Student: The target is an arsenate reductase from Oxalobacteraceae. Where does the nanobody sit on it?

Tutor: Mainly against its C-terminal helix and the neighboring strand. The structures, and every verdict on whether binding rises, falls or holds, are computed rather than measured.

Student: Here is the target: MNTDITIYHNPRCTKSREALALLEQYSAQNKLQLHVIDYQKTPLTLAQLQAIQSQLATTVSSMVRDNEAEYAELNLAQADDVALLDAIAAHPKLLQRPIVVYRNRAVIGRPPELVHALFD

And the starting nanobody: QVQLQESGGGLVQAGGSLRLSCTTSGFSYNVKLNSWFRQAPGEEREFVGAIRSRSGRTDYADSVKGRFTISRDNAKNTFYLQMNSLKTEDTAVYYCARIGLGSPPQFGIVWGQGTQVTVSS

This is the structural model for those sequences.
Amino acid sequence: MNTDITIYHNPRCTKSREALALLEQYSAQNKLQLHVIDYQKTPLTLAQLQAIQSQLATTVSSMVRDNEAEYAELNLAQADDVALLDAIAAHPKLLQRPIVVYRNRAVIGRPPELVHALFD
Amino acid sequence: QVQLQESGGGLVQAGGSLRLSCTTSGFSYNVKLNSWFRQAPGEEREFVGAIRSRSGRTDYADSVKGRFTISRDNAKNTFYLQMNSLKTEDTAVYYCARIGLGSPPQFGIVWGQGTQVTVSS
Repeated sequence: MNTDITIYHNPRCTKSREALALLEQYSAQNKLQLHVIDYQKTPLTLAQLQAIQSQLATTVSSMVRDNEAEYAELNLAQADDVALLDAIAAHPKLLQRPIVVYRNRAVIGRPPELVHALFD
Repeated sequence: QVQLQESGGGLVQAGGSLRLSCTTSGFSYNVKLNSWFRQAPGEEREFVGAIRSRSGRTDYADSVKGRFTISRDNAKNTFYLQMNSLKTEDTAVYYCARIGLGSPPQFGIVWGQGTQVTVSS
């Protein structure tokens, strides 16, 4: 079982930077490895997005940013879950961020302090 | 369905103390955090503190550390925010929240309706 912390990060997003700062403090204090992935530079595959959706245990619509131009252009309000995940894979800026994964559980760090829910 | 109800808000002078209560009702598994947030007029909702369900460990925003304390009484399904040494900048609507992981209906954040705290100089 992977015990590392992974954050899917956008350095231009304030909430993503705040979540990262909390995780840097937590990982240093507990001697855990922290993996920071810039998901716009290293886009997630459909399979990776499906795994994240399962770890979040949430609706696929919560993983998508509905204020991006591609959301309207691709008519994503009418899309089913697979189409939404496919759209995120093709257009990484559609991904809601930050997403933090730990021990097969995930949260969307909005607000950033939700990352505390991952740790005992 | 989980529901949260805040109580204990009101008017208090700077330097004073106030204790907020958040009573939960309804059935909830996999609760991970019970939390307090606040929102001042014209501002975004801000984290105040949280208590972890299993360990009881607390975390606080820097602006309230040393002045605010979260505690709970599981027998009463209630958790508390004790606010001491209050400042005018603590004026806000205070919200309690329950954060759970897992499948619906237990997943996500459930918010209370909010209680006004006003700190006068």

I number each chain sequentially, without an antibody scheme. What does the binder change p.Arg52Gln do? In CDR2, Arg52 hydrogen-bonds to target His116 and rests against Asp120.

Tutor: It gives a predicted loss, and the mutant cannot be placed reliably. Shorter, neutral glutamine may suit the target's acidic end less well.

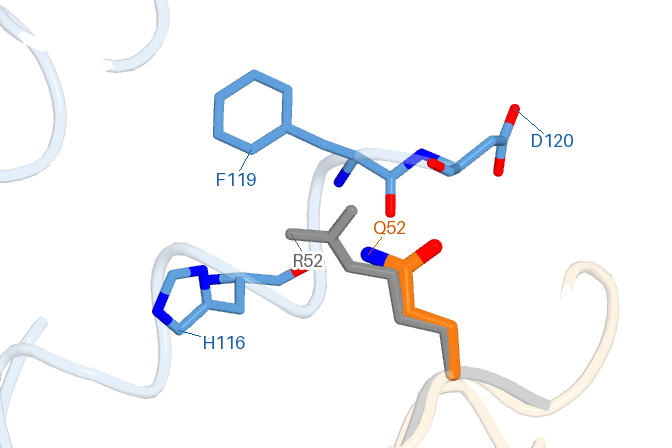
The p.Arg52Gln change on the earlier pose, with the old side chain gray, the new orange, and target His116, Phe119 and Asp120 blue. Here and below, any dashes link polar atoms that lie close in one sampled model; only those that persist from model to model count as bonds in the text.

Student: And p.Leu33Tyr/p.Arg57Tyr/p.Phe107Thr? Leu33 in CDR1 lies against target His116 and Ala117, Arg57 in CDR2 grazes target Tyr26 and Gln29, and Phe107 in CDR3 brushes target Ala57 and Thr58.

Tutor: A predicted loss, with no dependable pose. Tyrosine might crowd the helix where leucine fits, but the changes cannot be separated.

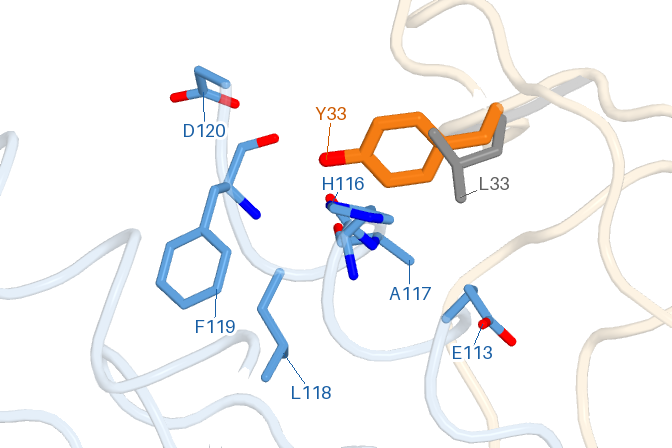
The p.Leu33Tyr change on the earlier pose, near target His116 and Ala117.

Student: What about p.Ile99Thr/p.Leu101His/p.Ser103Lys, all in CDR3? Ile99 meets target Leu114, Leu101 meets target Val107 and Ala117, and Ser103 skims target Ala57.

Tutor: A loss is predicted, and the placement is uncertain. Polar side chains probably cover this hydrophobic patch poorly.

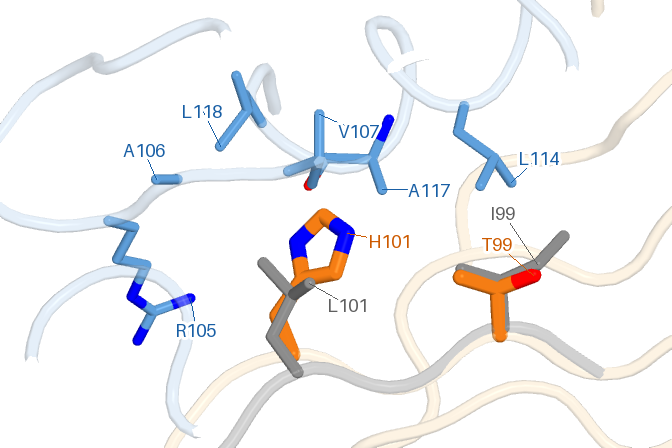
The p.Ile99Thr/p.Leu101His changes on the earlier pose, near target Val107, Leu114 and Ala117.

Student: Take p.Arg52Ser/p.Arg57Thr/p.Gly102Tyr. The arginines have the contacts already described, and Gly102 in CDR3 just reaches target Ala57.

Tutor: This brings a predicted loss, without a trustworthy pose. Removing Arg52 could be enough, given the glutamine result.

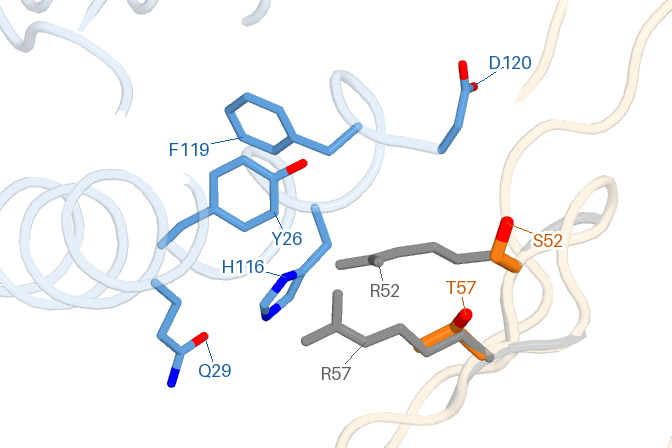
The p.Arg52Ser/p.Arg57Thr changes on the earlier pose, with target Tyr26, Gln29, His116 and Asp120.

Student: How does p.Arg52Val/p.Gly102Leu/p.Phe107Trp fare? It replaces the arginine on target His116 and Asp120, and two residues brushing target Ala57.

Tutor: It shows a predicted loss and no clear placement. Valine cannot hydrogen-bond through its side chain, though extra CDR3 bulk may also matter.

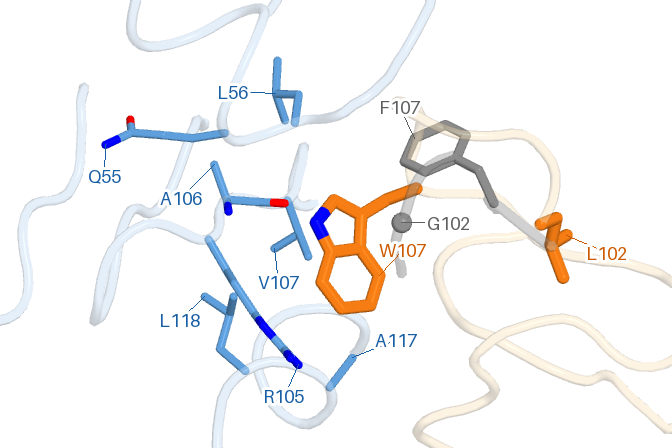
The p.Gly102Leu/p.Phe107Trp changes on the earlier pose, near target Leu56, Val107 and Leu118.

Student: And p.Leu33Trp/p.Ile99Tyr/p.Ile109Ser? Leu33 sits on target His116 and Ala117, and both CDR3 isoleucines touch target Leu114.

Tutor: The prediction is a loss, with the pose unresolved. Large rings may fit badly against the helix, while serine offers little hydrophobic surface.

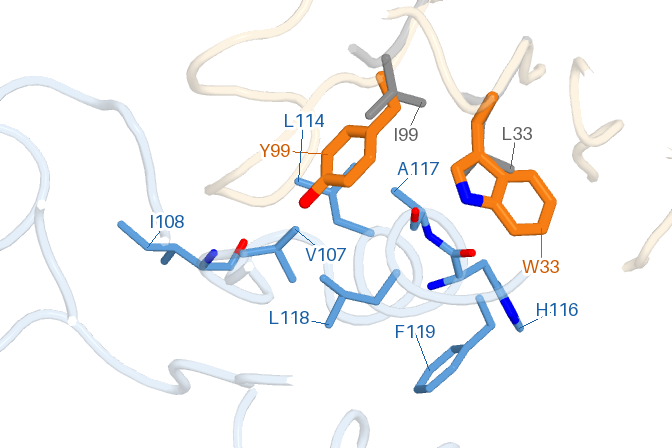
The p.Leu33Trp/p.Ile99Tyr changes on the earlier pose, near target Leu114, His116 and Ala117.

Student: What of p.Lys32Arg/p.Ser53Arg/p.Gln106Gly? Lys32 in CDR1 touches target Ala117, close to the target's similarly charged Arg105. Ser53 in CDR2 and Gln106 in CDR3 lack lasting contacts.

Tutor: A predicted gain makes this the working design. Arg32 keeps lysine's neighbors, Gly106 makes no steady contact, and Arg53 forms a backbone hydrogen bond with target Asp120, while Arg52 loses its bond to target His116. The new bond may help, but no change is isolated.

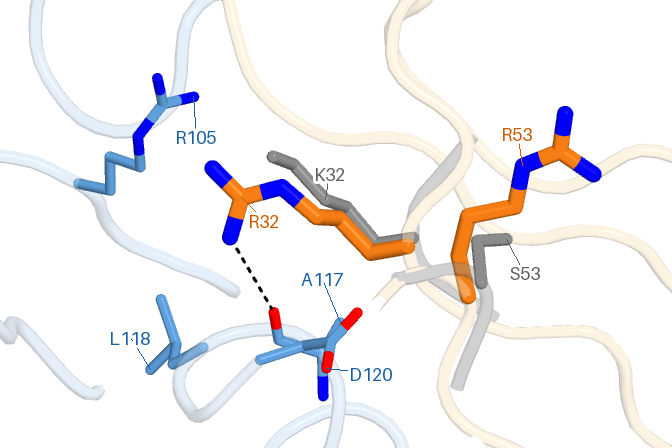
The p.Lys32Arg/p.Ser53Arg changes, with target Arg105, Ala117 and Asp120.

Student: What does p.Ile99Val do, at the contact with target Leu114?

Tutor: Predicted binding is essentially unchanged, so the working design keeps isoleucine. Valine still reaches Leu114, suggesting that a smaller branched hydrophobe suffices.

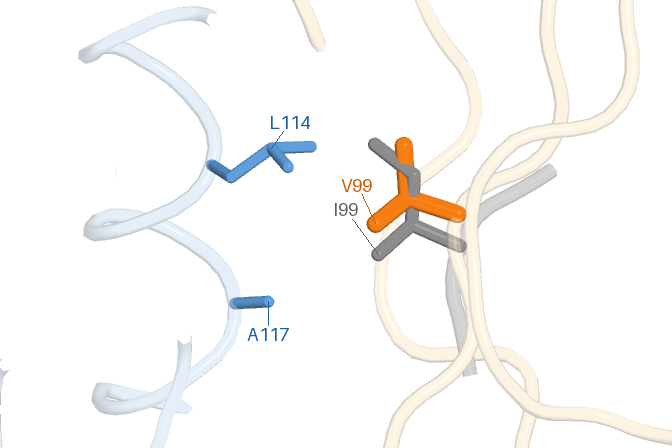
The p.Ile99Val change, with target Leu114 and Ala117.

Student: And p.Leu101Ile? Leu101 now lies against target Val107, Ala117 and Leu118.

Tutor: The predicted gain is large, and this becomes the working design. Ile101 contacts target Arg105, Ala117 and Leu118. Binder Phe107 also gains packing against target Val107 and Ile108, plus a main-chain hydrogen bond with target Leu56. Branching nearer the backbone probably lets CDR3 settle differently, so the benefit may extend beyond the changed residue.

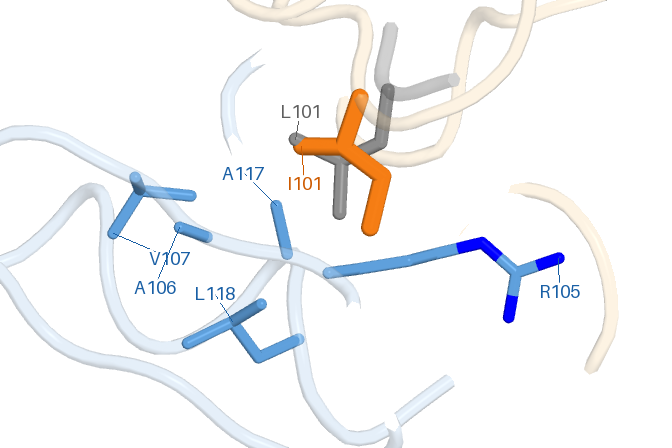
The p.Leu101Ile change, with target Arg105, Val107, Ala117 and Leu118.

Student: Consider p.Tyr29Arg/p.Arg57Lys/p.Pro105Gly. Neither Tyr29 in CDR1 nor Arg57 now contacts the target consistently, and Pro105 in CDR3 grazes target Ala57.

Tutor: That is a large predicted loss. None of the new residues holds a contact. Binder Arg54 gains a hydrogen bond to the backbone of target Asp120, but Phe107 loses its bond and packing with target Leu56, which may be the greater cost.

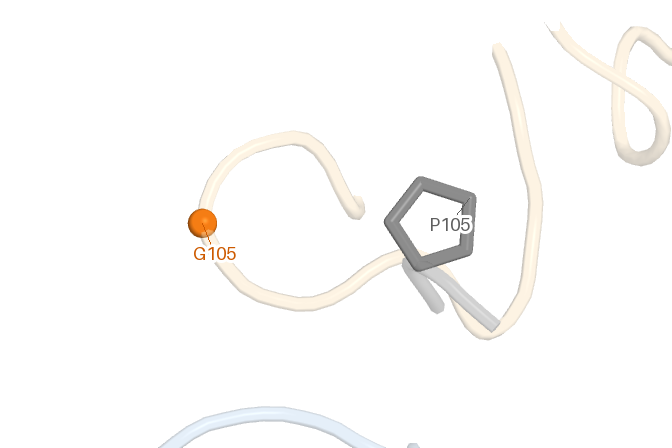
The p.Pro105Gly change, with the old binder laid onto the new pose and no target residue near enough to draw.

Student: And p.Tyr29Arg/p.Arg57Lys/p.Ser103Glu, where none of the old residues has a steady contact?

Tutor: A large loss is predicted here too. The replacements make no lasting contacts, yet Phe107 lets go of target Leu56 and Ile108. The effect seems indirect.

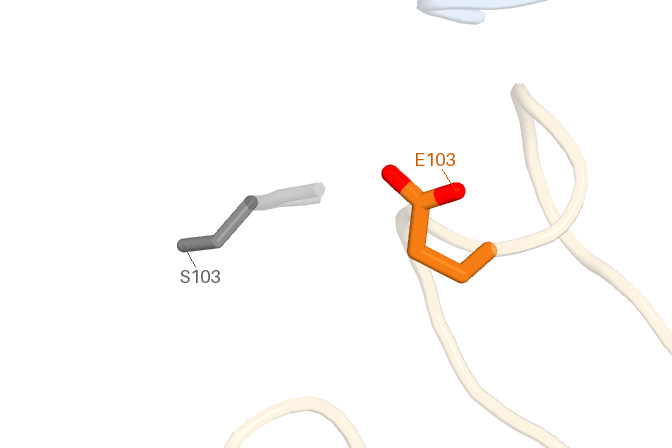
The p.Ser103Glu change, with the old binder laid onto the new pose and no target residue in drawing range.

Student: What about p.Ile101Leu/p.Pro105Gly/p.Gly106Gln? Ile101 touches target Arg105, Ala117 and Leu118. Pro105 skims target Ala57, and Gly106 skims both it and Leu56.

Tutor: This mutant suffers a large predicted loss. Leu101 trades target Arg105 for Val107, and Gly105 and Gln106 hold no contacts. Phe107 loses its bond to target Leu56 and its packing with Val107 and Leu114. Restoring leucine is a likely cause, given the earlier single change.

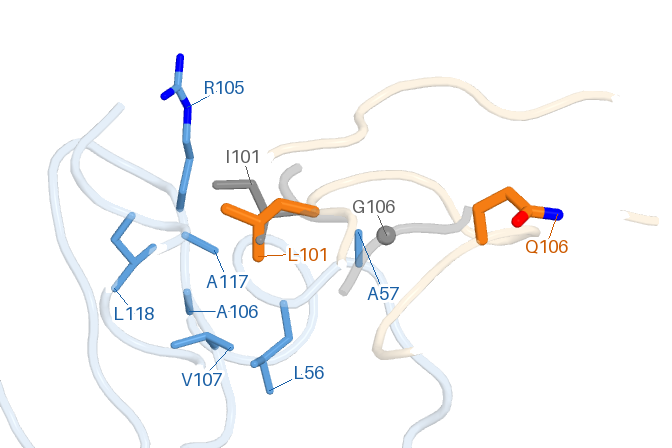
The p.Ile101Leu/p.Gly106Gln changes, with target Leu56, Ala57, Val107 and Leu118.

Student: And p.Tyr29Arg/p.Ser103Glu/p.Pro105Gly? Of the old residues, only Pro105 reaches the target, lightly, at Ala57.

Tutor: It yields a predicted gain and becomes the working design. Gly105 still brushes Ala57 and the others make no steady contact, so contacts do not explain the gain. Both losing mutants with Arg29 also carry p.Arg57Lys, which casts suspicion on that change, although it never appears alone.

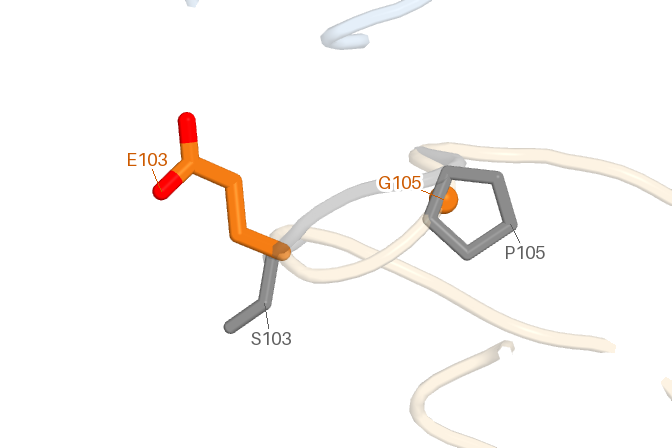
The p.Ser103Glu/p.Pro105Gly changes, with no target residue close enough to show.

Student: How about p.Arg53Gln/p.Asp59Tyr/p.Ile109Glu? Arg53 now only grazes target Asp120, Asp59 in CDR2 rests on target His116, and Ile109 on target Leu114.

Tutor: The result is a large predicted loss. Gln53 and Tyr59 keep the old contacts, but Glu109 scarcely reaches Leu114. Phe107 releases target Leu56 and Ile108, although Arg32 gains hydrogen bonds to the backbones of target Ala117 and Leu118. A charge on the hydrophobic patch is a plausible culprit.

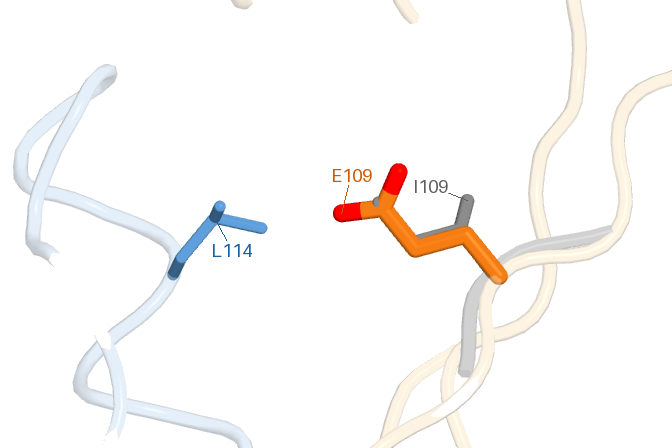
The p.Ile109Glu change beside target Leu114, with the old binder laid onto the new pose.

Student: And p.Asn30Gln, in CDR1? Asn30 lightly touches target Arg105.

Tutor: A predicted loss leaves the working design as it is. Gln30 has no steady contact, and Arg32 stops packing against target Asp120, while Arg53 gains a backbone hydrogen bond there. The longer side chain may shift CDR1, but the cause is unclear.

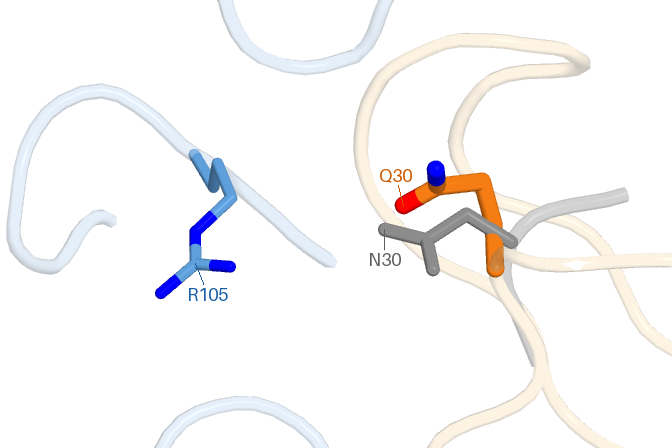
The p.Asn30Gln change, with target Arg105.

Student: Which design is best overall?

Tutor: The one carrying p.Tyr29Arg/p.Lys32Arg/p.Ser53Arg/p.Leu101Ile/p.Ser103Glu/p.Pro105Gly/p.Gln106Gly, with a large predicted gain over the start and a confidently modelled interface.

Its sequence is: QVQLQESGGGLVQAGGSLRLSCTTSGFSRNVRLNSWFRQAPGEEREFVGAIRRRSGRTDYADSVKGRFTISRDNAKNTFYLQMNSLKTEDTAVYYCARIGIGEPGGFGIVWGQGTQVTVSS

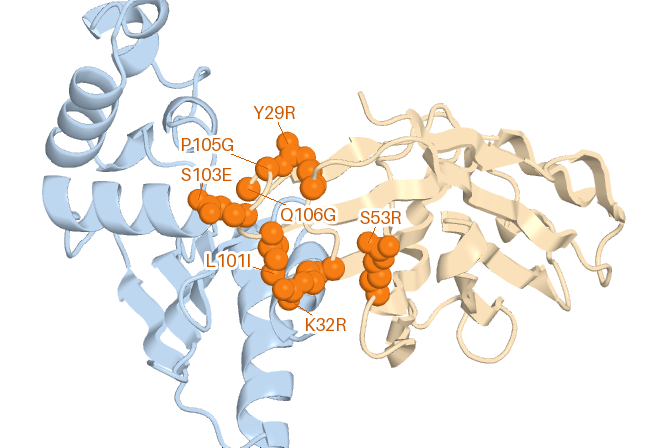
The final complex, with the target pale blue, the binder pale orange and side chains that differ from the start as orange spheres.

Student: So what does this target want from a binder?

Tutor: The predictions favor a hydrophobic CDR3 face. Isoleucine clearly beats leucine at binder position 101, against target Ala117 and Leu118. Isoleucine or valine at 99, together with Ile109, covers target Leu114. Binder Phe107 lies against target Leu56, Val107, Ile108 and Leu114, and its main-chain bond to Leu56 disappears in every large predicted loss.

Around that core, binder Arg32, Leu33 and Asp59 meet the helix at target His116 and Ala117, and framework Phe37 and Phe47 meet target Pro111 and Glu113. Binder Arg52, Arg54 and Ser55 supply hydrogen bonds at the target's end, Phe119 and Asp120.

The predictions favor keeping binder Arg52 and Asn30. Less certainly, because these changes come in groups, they disfavor polar or charged residues at binder positions 99, 101 and 109, large rings at 33, and lysine at 57.